The starting design is a 63-residue minibinder with a helix followed by three strands, and its target is ribosome maturation factor RimM from Atopobiaceae (possibly a single domain of it). In the modelled complex it has no well-defined seat on the target. All structures here are computed, as is every verdict on whether a mutation strengthens, weakens or maintains binding.

Target sequence: MRERYRTIARVAKAHGRRGEVVTVSVHGLPSLVREGLEVAPLPPELTGPRWRTVVSCTSDDRGGQLVALSGVDDISQAELLVGKTLLARRSDLPEDLELHDPRSLIGREVVDERLGALGSIEEVMRGPANDVWVVRGAAGETLLPVIDDVVGEVGESGPVTVRVPAGLEPKGAKDAL

Starting design: MEEEREEKERKIAARIFERYLRKQGAKLESVFFRKGKYFFLFKDKNGRYKLMRVPEEEVEKLQ

Co-folded model of the target and the binder:
């Protein structure tokens, strides 16, 4: 069952005199903070709105995000948020989040329509354009780019069906090679 | 710190390998680094996906 809310980031530090914060993703998630997203700091703030809107969001070279939050207008206000996590409504996040969420993916069995069982997802490698799933099974390691041609629908549970591209088949799958 | 260094290294590797691929009519889609190897996901001139594994030291030779 899909949770109604997700913790997506942590406030690492305050930045700048206008009260921006640097956020980093949590739980191995991709960077999900974006302009217009509503977030709720946890623990809750003592005063002010429970939900704040992301006014601006700029990614840095280190995988963090520089974020301006509504109503957070100076560094003193931003400092009060340091150490908190940011909660978002699942409905405000990408529909395909489960394709990129290690907590829901690791351990799931992967089955190719042509090759059969490939093993279980062991790791999610984060990339700038797409993720790669590391699947390990009896035939060895299969590295699967998470793209529409390879990964179809991912249900709430059970095996994930994929279509391994030519050239990416595991070596032990000799019948398919 | 470690995260920042890895991202910087991936960007350098991507530029190097993209030059290689462009000469062959291919398009680099993504670069990953895992267990001492770079993994380059690309589309060849026929539009098929390929994933190439290149040891770290061989990427450095492409300078």
């Amino acid at each position: 069952m899909r949770e109604r809310y997700r913790t997506i980031a942590r406030v690492a530090k305050a930045h700048g005199r206008r009260g921006e914060v640097v956020t980093v993703s949590v739980h191995g998630l991709p960077s999900l903070v974006r302009e217009g997203l509503e977030v709720a700091p946890l623990p809750p703030e003592l005063t002010g709105p429970r939900w704040r809107t992301v006014v601006s969001c700029t990614s840095d070279d280190r995988g963090g995000q520089l974020v301006a939050l509504s109503g957070v207008d100076d560094i003193s206000q931003a400092e009060l948020l340091v150490g908190k996590t940011l909660l978002a409504r699942r409905s405000d996040l990408p529909e395909d989040l489960e394709l990129h969420d290690p907590r829901s993916l690791i351990g799931r069995e992967v089955v190719d329509e042509r090759l059969g069982a490939l093993g279980s997802i062991e790791e999610v490698m984060r990339g700038p354009a797409n993720d790669v799933w590391v699947v390990r099974g009896a035939a060895g390691e299969t590295l699967l780019p998470v793209i529409d041609d390879v990964v179809g629908e991912v249900g709430e549970s059970g095996p994930v069906t994929v279509r391994v591209p030519a050239g990416l088949e595991p070596k032990g799958a000799k019948d398919a090679l | 710190m470690e995260e920042e260094r890895e991202e910087k290294e991936r960007k350098i590797a991507a530029r190097i390998f993209e030059r290689y691929l462009r000469k062959q009519g291919a398009k680099l889609e993504s670069v990953f680094f895992r267990k001492g190897k770079y993994f380059f996901l690309f589309k060849d001139k026929n539009g098929r996906y390929k994933l190439m594994r290149v040891p770290e030291e061989e990427v450095e030779k492409l300078q």

Each mutant is built from the current lead and compared with it, beginning with the starting design. Mutations are always in the binder.

## Mutant 1: K8R+F32L

K8 lies in the helix and F32 in the first strand, neither with a dependable partner. Predicted binding is about the same, and the lead stays. L32 meets the target's M125 and V132, while R8 sits near the target's R62, so charge repulsion may offset a hydrophobic gain.

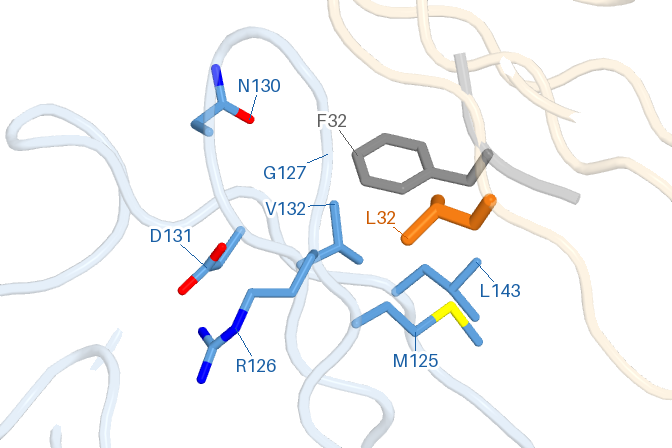
F32L near target M125, V132 and L143, with the old side chain gray, the new one orange and target residues blue. In every panel, a dashed line is a polar contact in that particular model; the text goes by what most predictions agree on, which may be fewer bonds.

## Mutant 2: E7H+L41W+Y49H

These sites, in the helix, second strand and third strand, have no established contacts. The mutant is predicted to bind much as before and is set aside. Its placement remains too uncertain to explain why.

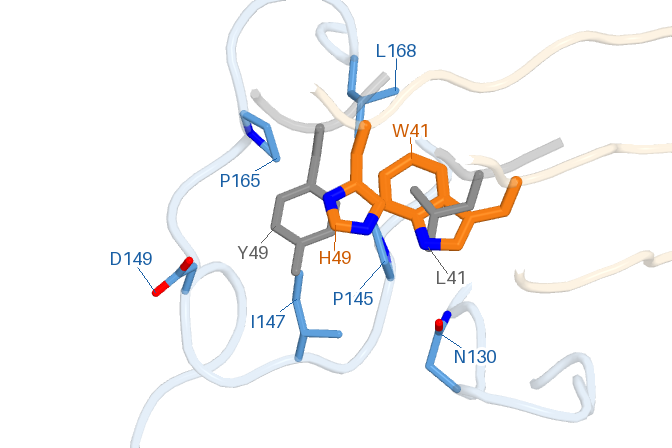
L41W and Y49H near target P145, I147, D149 and L168.

## Mutant 3: K11E+F39P+K50Y

Helix residue K11 and strand residues F39 and K50 likewise lack known partners. Weaker binding is predicted, so the mutations are dropped. No reliable interface emerges, though proline lacks a backbone NH and could disturb the second strand.

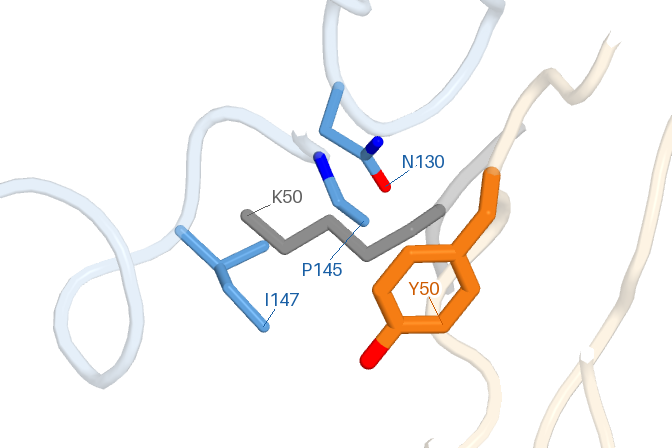
K50Y near target N130, P145 and I147, with the old binder laid onto the new pose.

## Mutant 4: E4N+K11E+F32E

E4 and K11 in the helix and F32 in the first strand have no settled contacts to lose. This mutant is predicted to bind more weakly and is discarded. It too docks ambiguously, although a glutamate would plausibly suit the greasy target patch at M125 and V132 poorly.

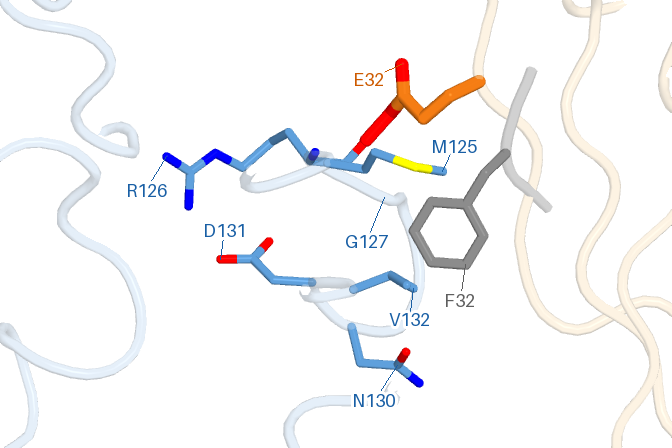
F32E near target M125, R126 and V132.

## Mutant 5: V31S+R48K

V31 in the first strand and R48 in the third have no defined role at the target. Predicted binding hardly moves, leaving the starting design in the lead. The binder still finds no consistent position.

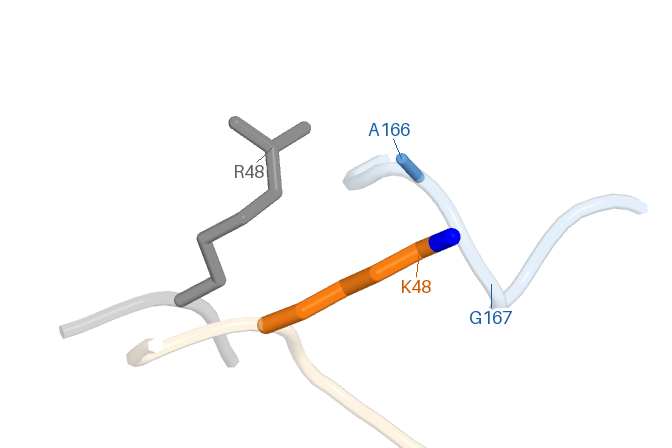
R48K near target A166 and G167.

## Mutant 6: E4F+E29I+F32L

Two glutamates, in the helix and first strand, become hydrophobic, and F32 shrinks; none has a firm contact beforehand. The mutant is predicted to bind far more tightly and becomes the current lead.

A definite interface appears. I29 rests against the target's P145 and hydrogen-bonds through its backbone to N130, including a backbone-to-backbone link. L32 nestles among target M125, V132, L143 and L177, and F4 lies against target R62 and G63. Hydrophobic side chains probably help hold the first strand where its backbone can pair, but no mutation is isolated.

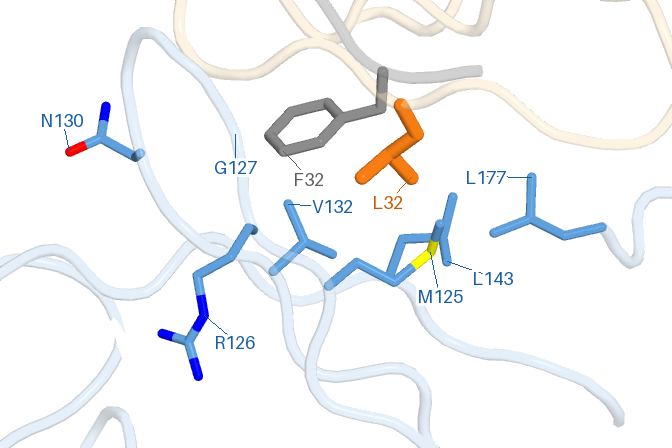
F32L among target M125, V132, L143 and L177.

## Mutant 7: I29F+L32I+R53A

I29 and L32 make the first-strand contacts just described, while third-strand R53 only grazes the target's K174. Binding is predicted to be far weaker, and the lead is unchanged. F29 shifts from target P145 to I147 and loses the backbone-to-backbone link, though it keeps a hydrogen bond to N130. I32 retains only target M125 and V132, and A53 has no lasting contact. The bulky ring may push the strand out of alignment.

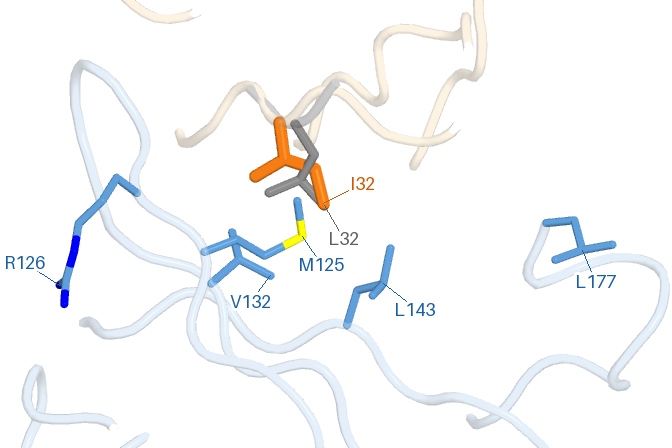
L32I near target M125, V132, L143 and L177.

## Mutant 8: F4L+Y49H

F4 touches the target's R62 and G63. Y49 covers target I147, P165 and L168 and pairs its backbone with A166. The prediction is for much weaker binding, so neither mutation is kept. The binder loses its defined position altogether, leaving no contacts to show which mutation is responsible.

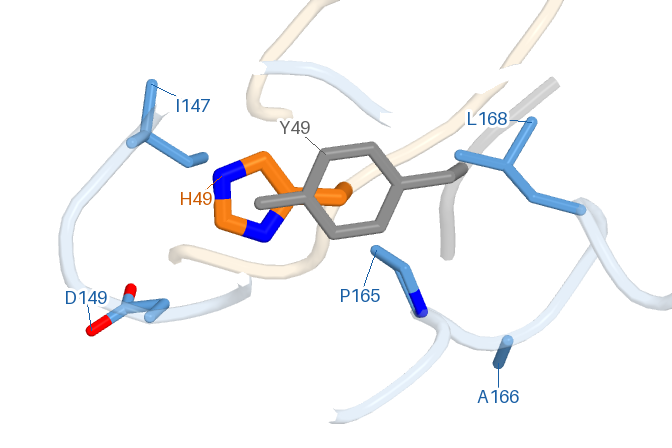
Y49H near target I147, D149, P165 and L168.

## Mutant 9: L41W+R48I

L41, in the second strand, contacts the target's P145 and L168, and R48 brushes target A166. The pair is predicted to bind more weakly and is not retained. W41 additionally reaches target V132 and L143, while I48 makes no steady contact. Binder F39 gains target L143 and Y49 gains D149, but I29 and S30 lose their hydrogen bonds to the backbone of target N130. Tryptophan may wedge the first strand away from its partner.

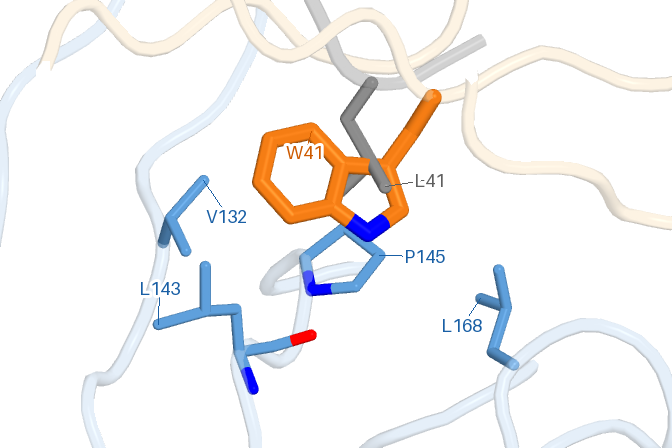
L41W among target V132, L143, P145 and L168.

## Mutant 10: F4E+R10L

Both sites are in the helix, F4 against the target's R62 and G63, and R10 against P128. Tighter binding is predicted, making this the current lead. L10 keeps target P128, the restored E4 touches nothing consistently, and L41 loses target L168. Leucine may suit the nonpolar proline ring better than arginine does, though the contacts do not explain the gain. F4 is evidently dispensable here.

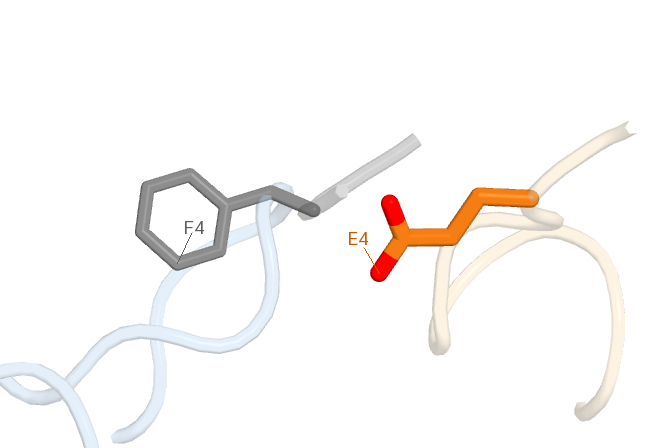
F4E, with the old binder laid onto the new pose and no target residue close enough to draw.

## Mutant 11: E7Y+L32Q+L41A

E7 skims the target's G63, L32 contacts M125 and V132, and L41 contacts P145. Predicted binding holds roughly level, so the lead stands. Y7 lies along target R126 to P128, and Q32 keeps the leucine's partners while hydrogen-bonding to the target's R126 backbone. Binder R34 gains a salt bridge to target E123 and contacts with V134 and L143. These gains may balance the losses: A41 merely brushes target L168, and S30 no longer bonds to N130.

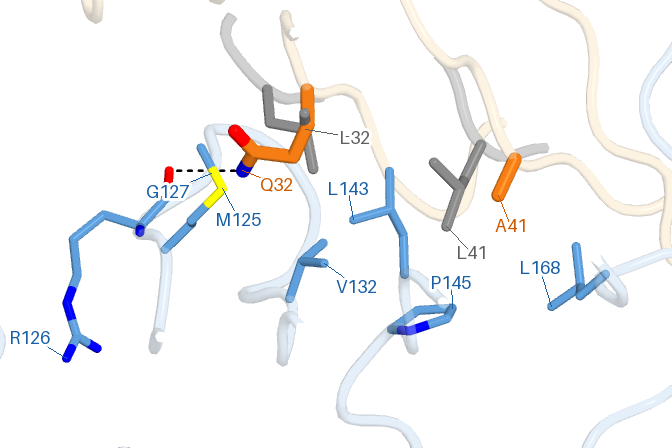
L32Q and L41A near target M125, R126, V132, P145 and L168.

## Mutant 12: K43L+K50L

K43, in the second strand, forms a salt bridge with the target's D149, whereas K50 only just reaches L168. This mutant is predicted to bind far more weakly and is rejected. Its docking becomes uncertain. Losing the charge pair is the likeliest cause, although K50L could contribute.

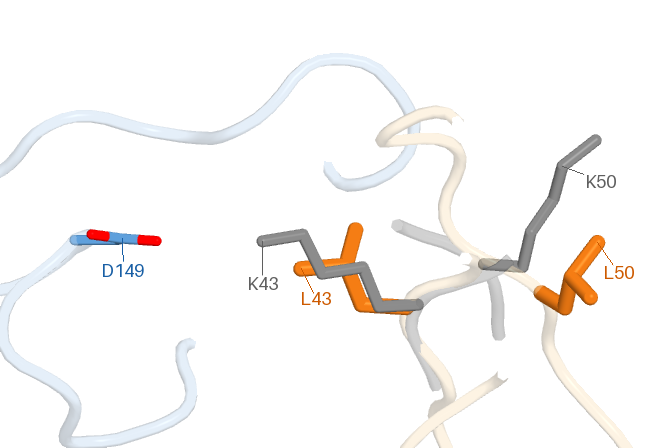
K43L and K50L with target D149, the mutant laid onto the earlier design's pose.

## Mutant 13: S30A+L41I

S30 hydrogen-bonds to the backbone of the target's N130, and L41 leans on P145. The mutant is predicted to bind more tightly and takes over as the current lead. A30 gives up that bond and lightly touches target A129, N130, V132 and P145. I41 contacts target L168 as well as P145, and L32 regains L143. A snugger hydrophobic fit probably outweighs the lost bond, with the credit undivided.

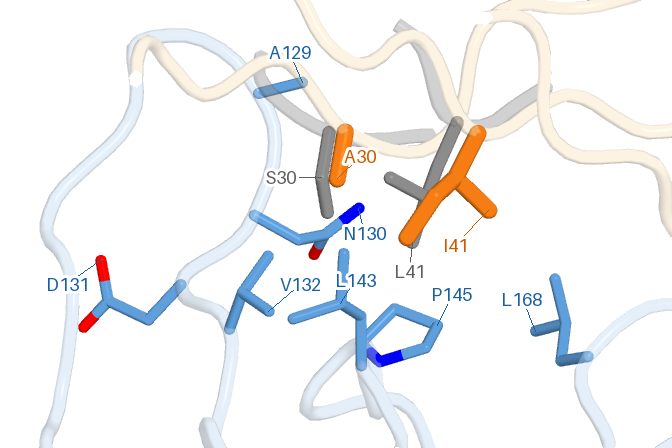
S30A and L41I near target N130, V132, P145 and L168.

## Mutant 14: E2S+A30G+R34N

E2, near the N-terminus, has no steady partner, and A30 makes only light contacts. First-strand R34 lies against the target's M125 and salt-bridges to E141, but is close to the like-charged R136. Predicted binding is essentially unchanged, and the lead remains. S2 hydrogen-bonds to target E123, G30 grazes A129 and N130, and N34 moves to L177. Binder A14, I41 and L51 pick up contacts, while I29 loses target I147. Removing both attraction and repulsion at position 34 may roughly cancel.

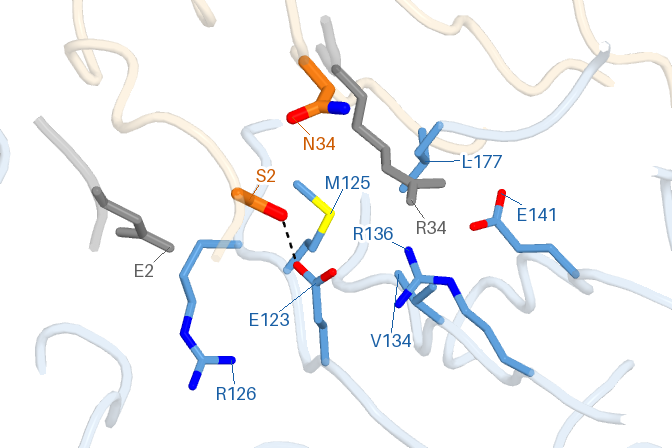
R34N and E2S near target E123, M125, R136, E141 and L177.

## Mutant 15: E2N+A14K

E2 is free of lasting contacts, and helix residue A14 just reaches the target's P128. No appreciable change in binding is predicted, so the mutations are left behind. N2 stays unengaged, and K14 stretches over target P128 and A129, perhaps offset by L32 losing target L143.

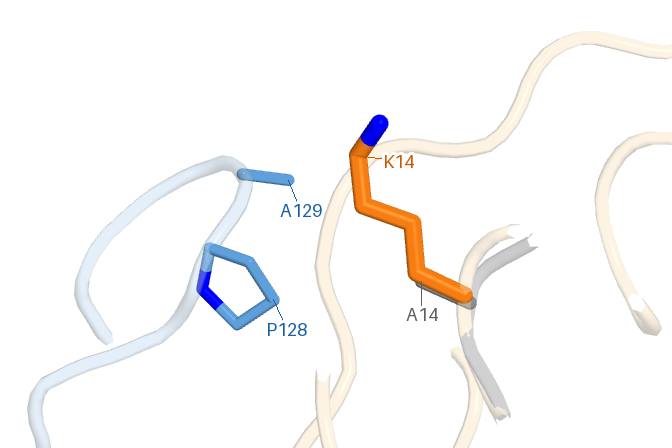
A14K beside target P128 and A129.

## Mutant 16: F39V+Y49Q

F39 rests on the target's L143. Y49 spans target I147, D149, P165 and L168, hydrogen-bonding to D149. The mutant is predicted to bind about as well as the lead, which stays. V39 scarcely reaches target L143, L32 loses it, and Q49 retains only P165 and L168. Binder R34 may compensate with a salt bridge to target E123 and added contact with V134 and E141.

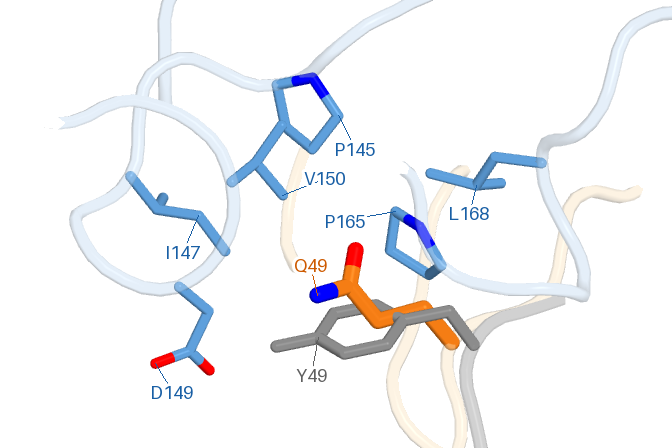
Y49Q near target I147, D149, P165 and L168.

## The final design

Mutant 13 is the best overall, carrying R10L+E29I+S30A+F32L+L41I. It has a confidently modelled interface and is predicted to bind far more tightly than the starting design.

Final sequence: MEEEREEKELKIAARIFERYLRKQGAKLIAVLFRKGKYFFIFKDKNGRYKLMRVPEEEVEKLQ

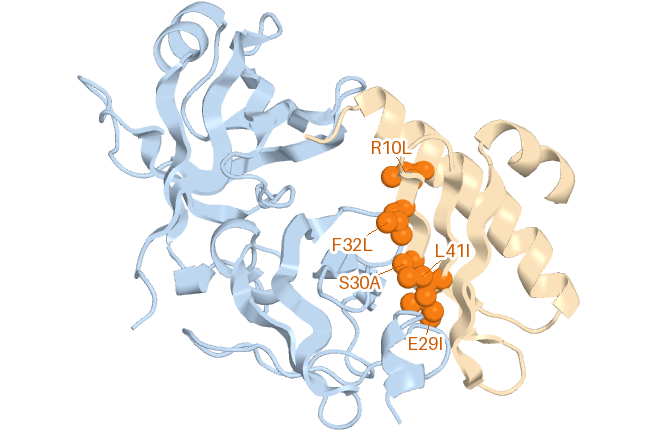
The final complex, with the target pale blue, the binder pale orange and side chains that differ from the start as orange spheres.

## What the target wants

The predictions favor a binder sheet that covers the target's hydrophobic surface at M125, V132, L143, P145 and L168, with position 29 pairing its backbone to target N130. Medium-sized aliphatic side chains suit this core: isoleucine at 29 and 41, leucine at 32, and a small alanine at 30. Glutamine at 32 and alanine at 41 are tolerated together alongside a new helix contact.

At the rim, the models favor keeping lysine at 43 opposite target D149. Binder F39 and Y49 extend the hydrophobic cover and R34 pairs with target E141, but each can be replaced when other contacts form. On the helix, L10 and K11 rest on target P128, and K8 touches D61.

The predictions argue against large aromatics at 29 or 41, which accompany loss of the backbone pairing, and against removing the charges at 43 and 50 together. Histidine at 49, glutamate at 32 and proline at 39 also warrant caution, although each was tested only alongside other mutations.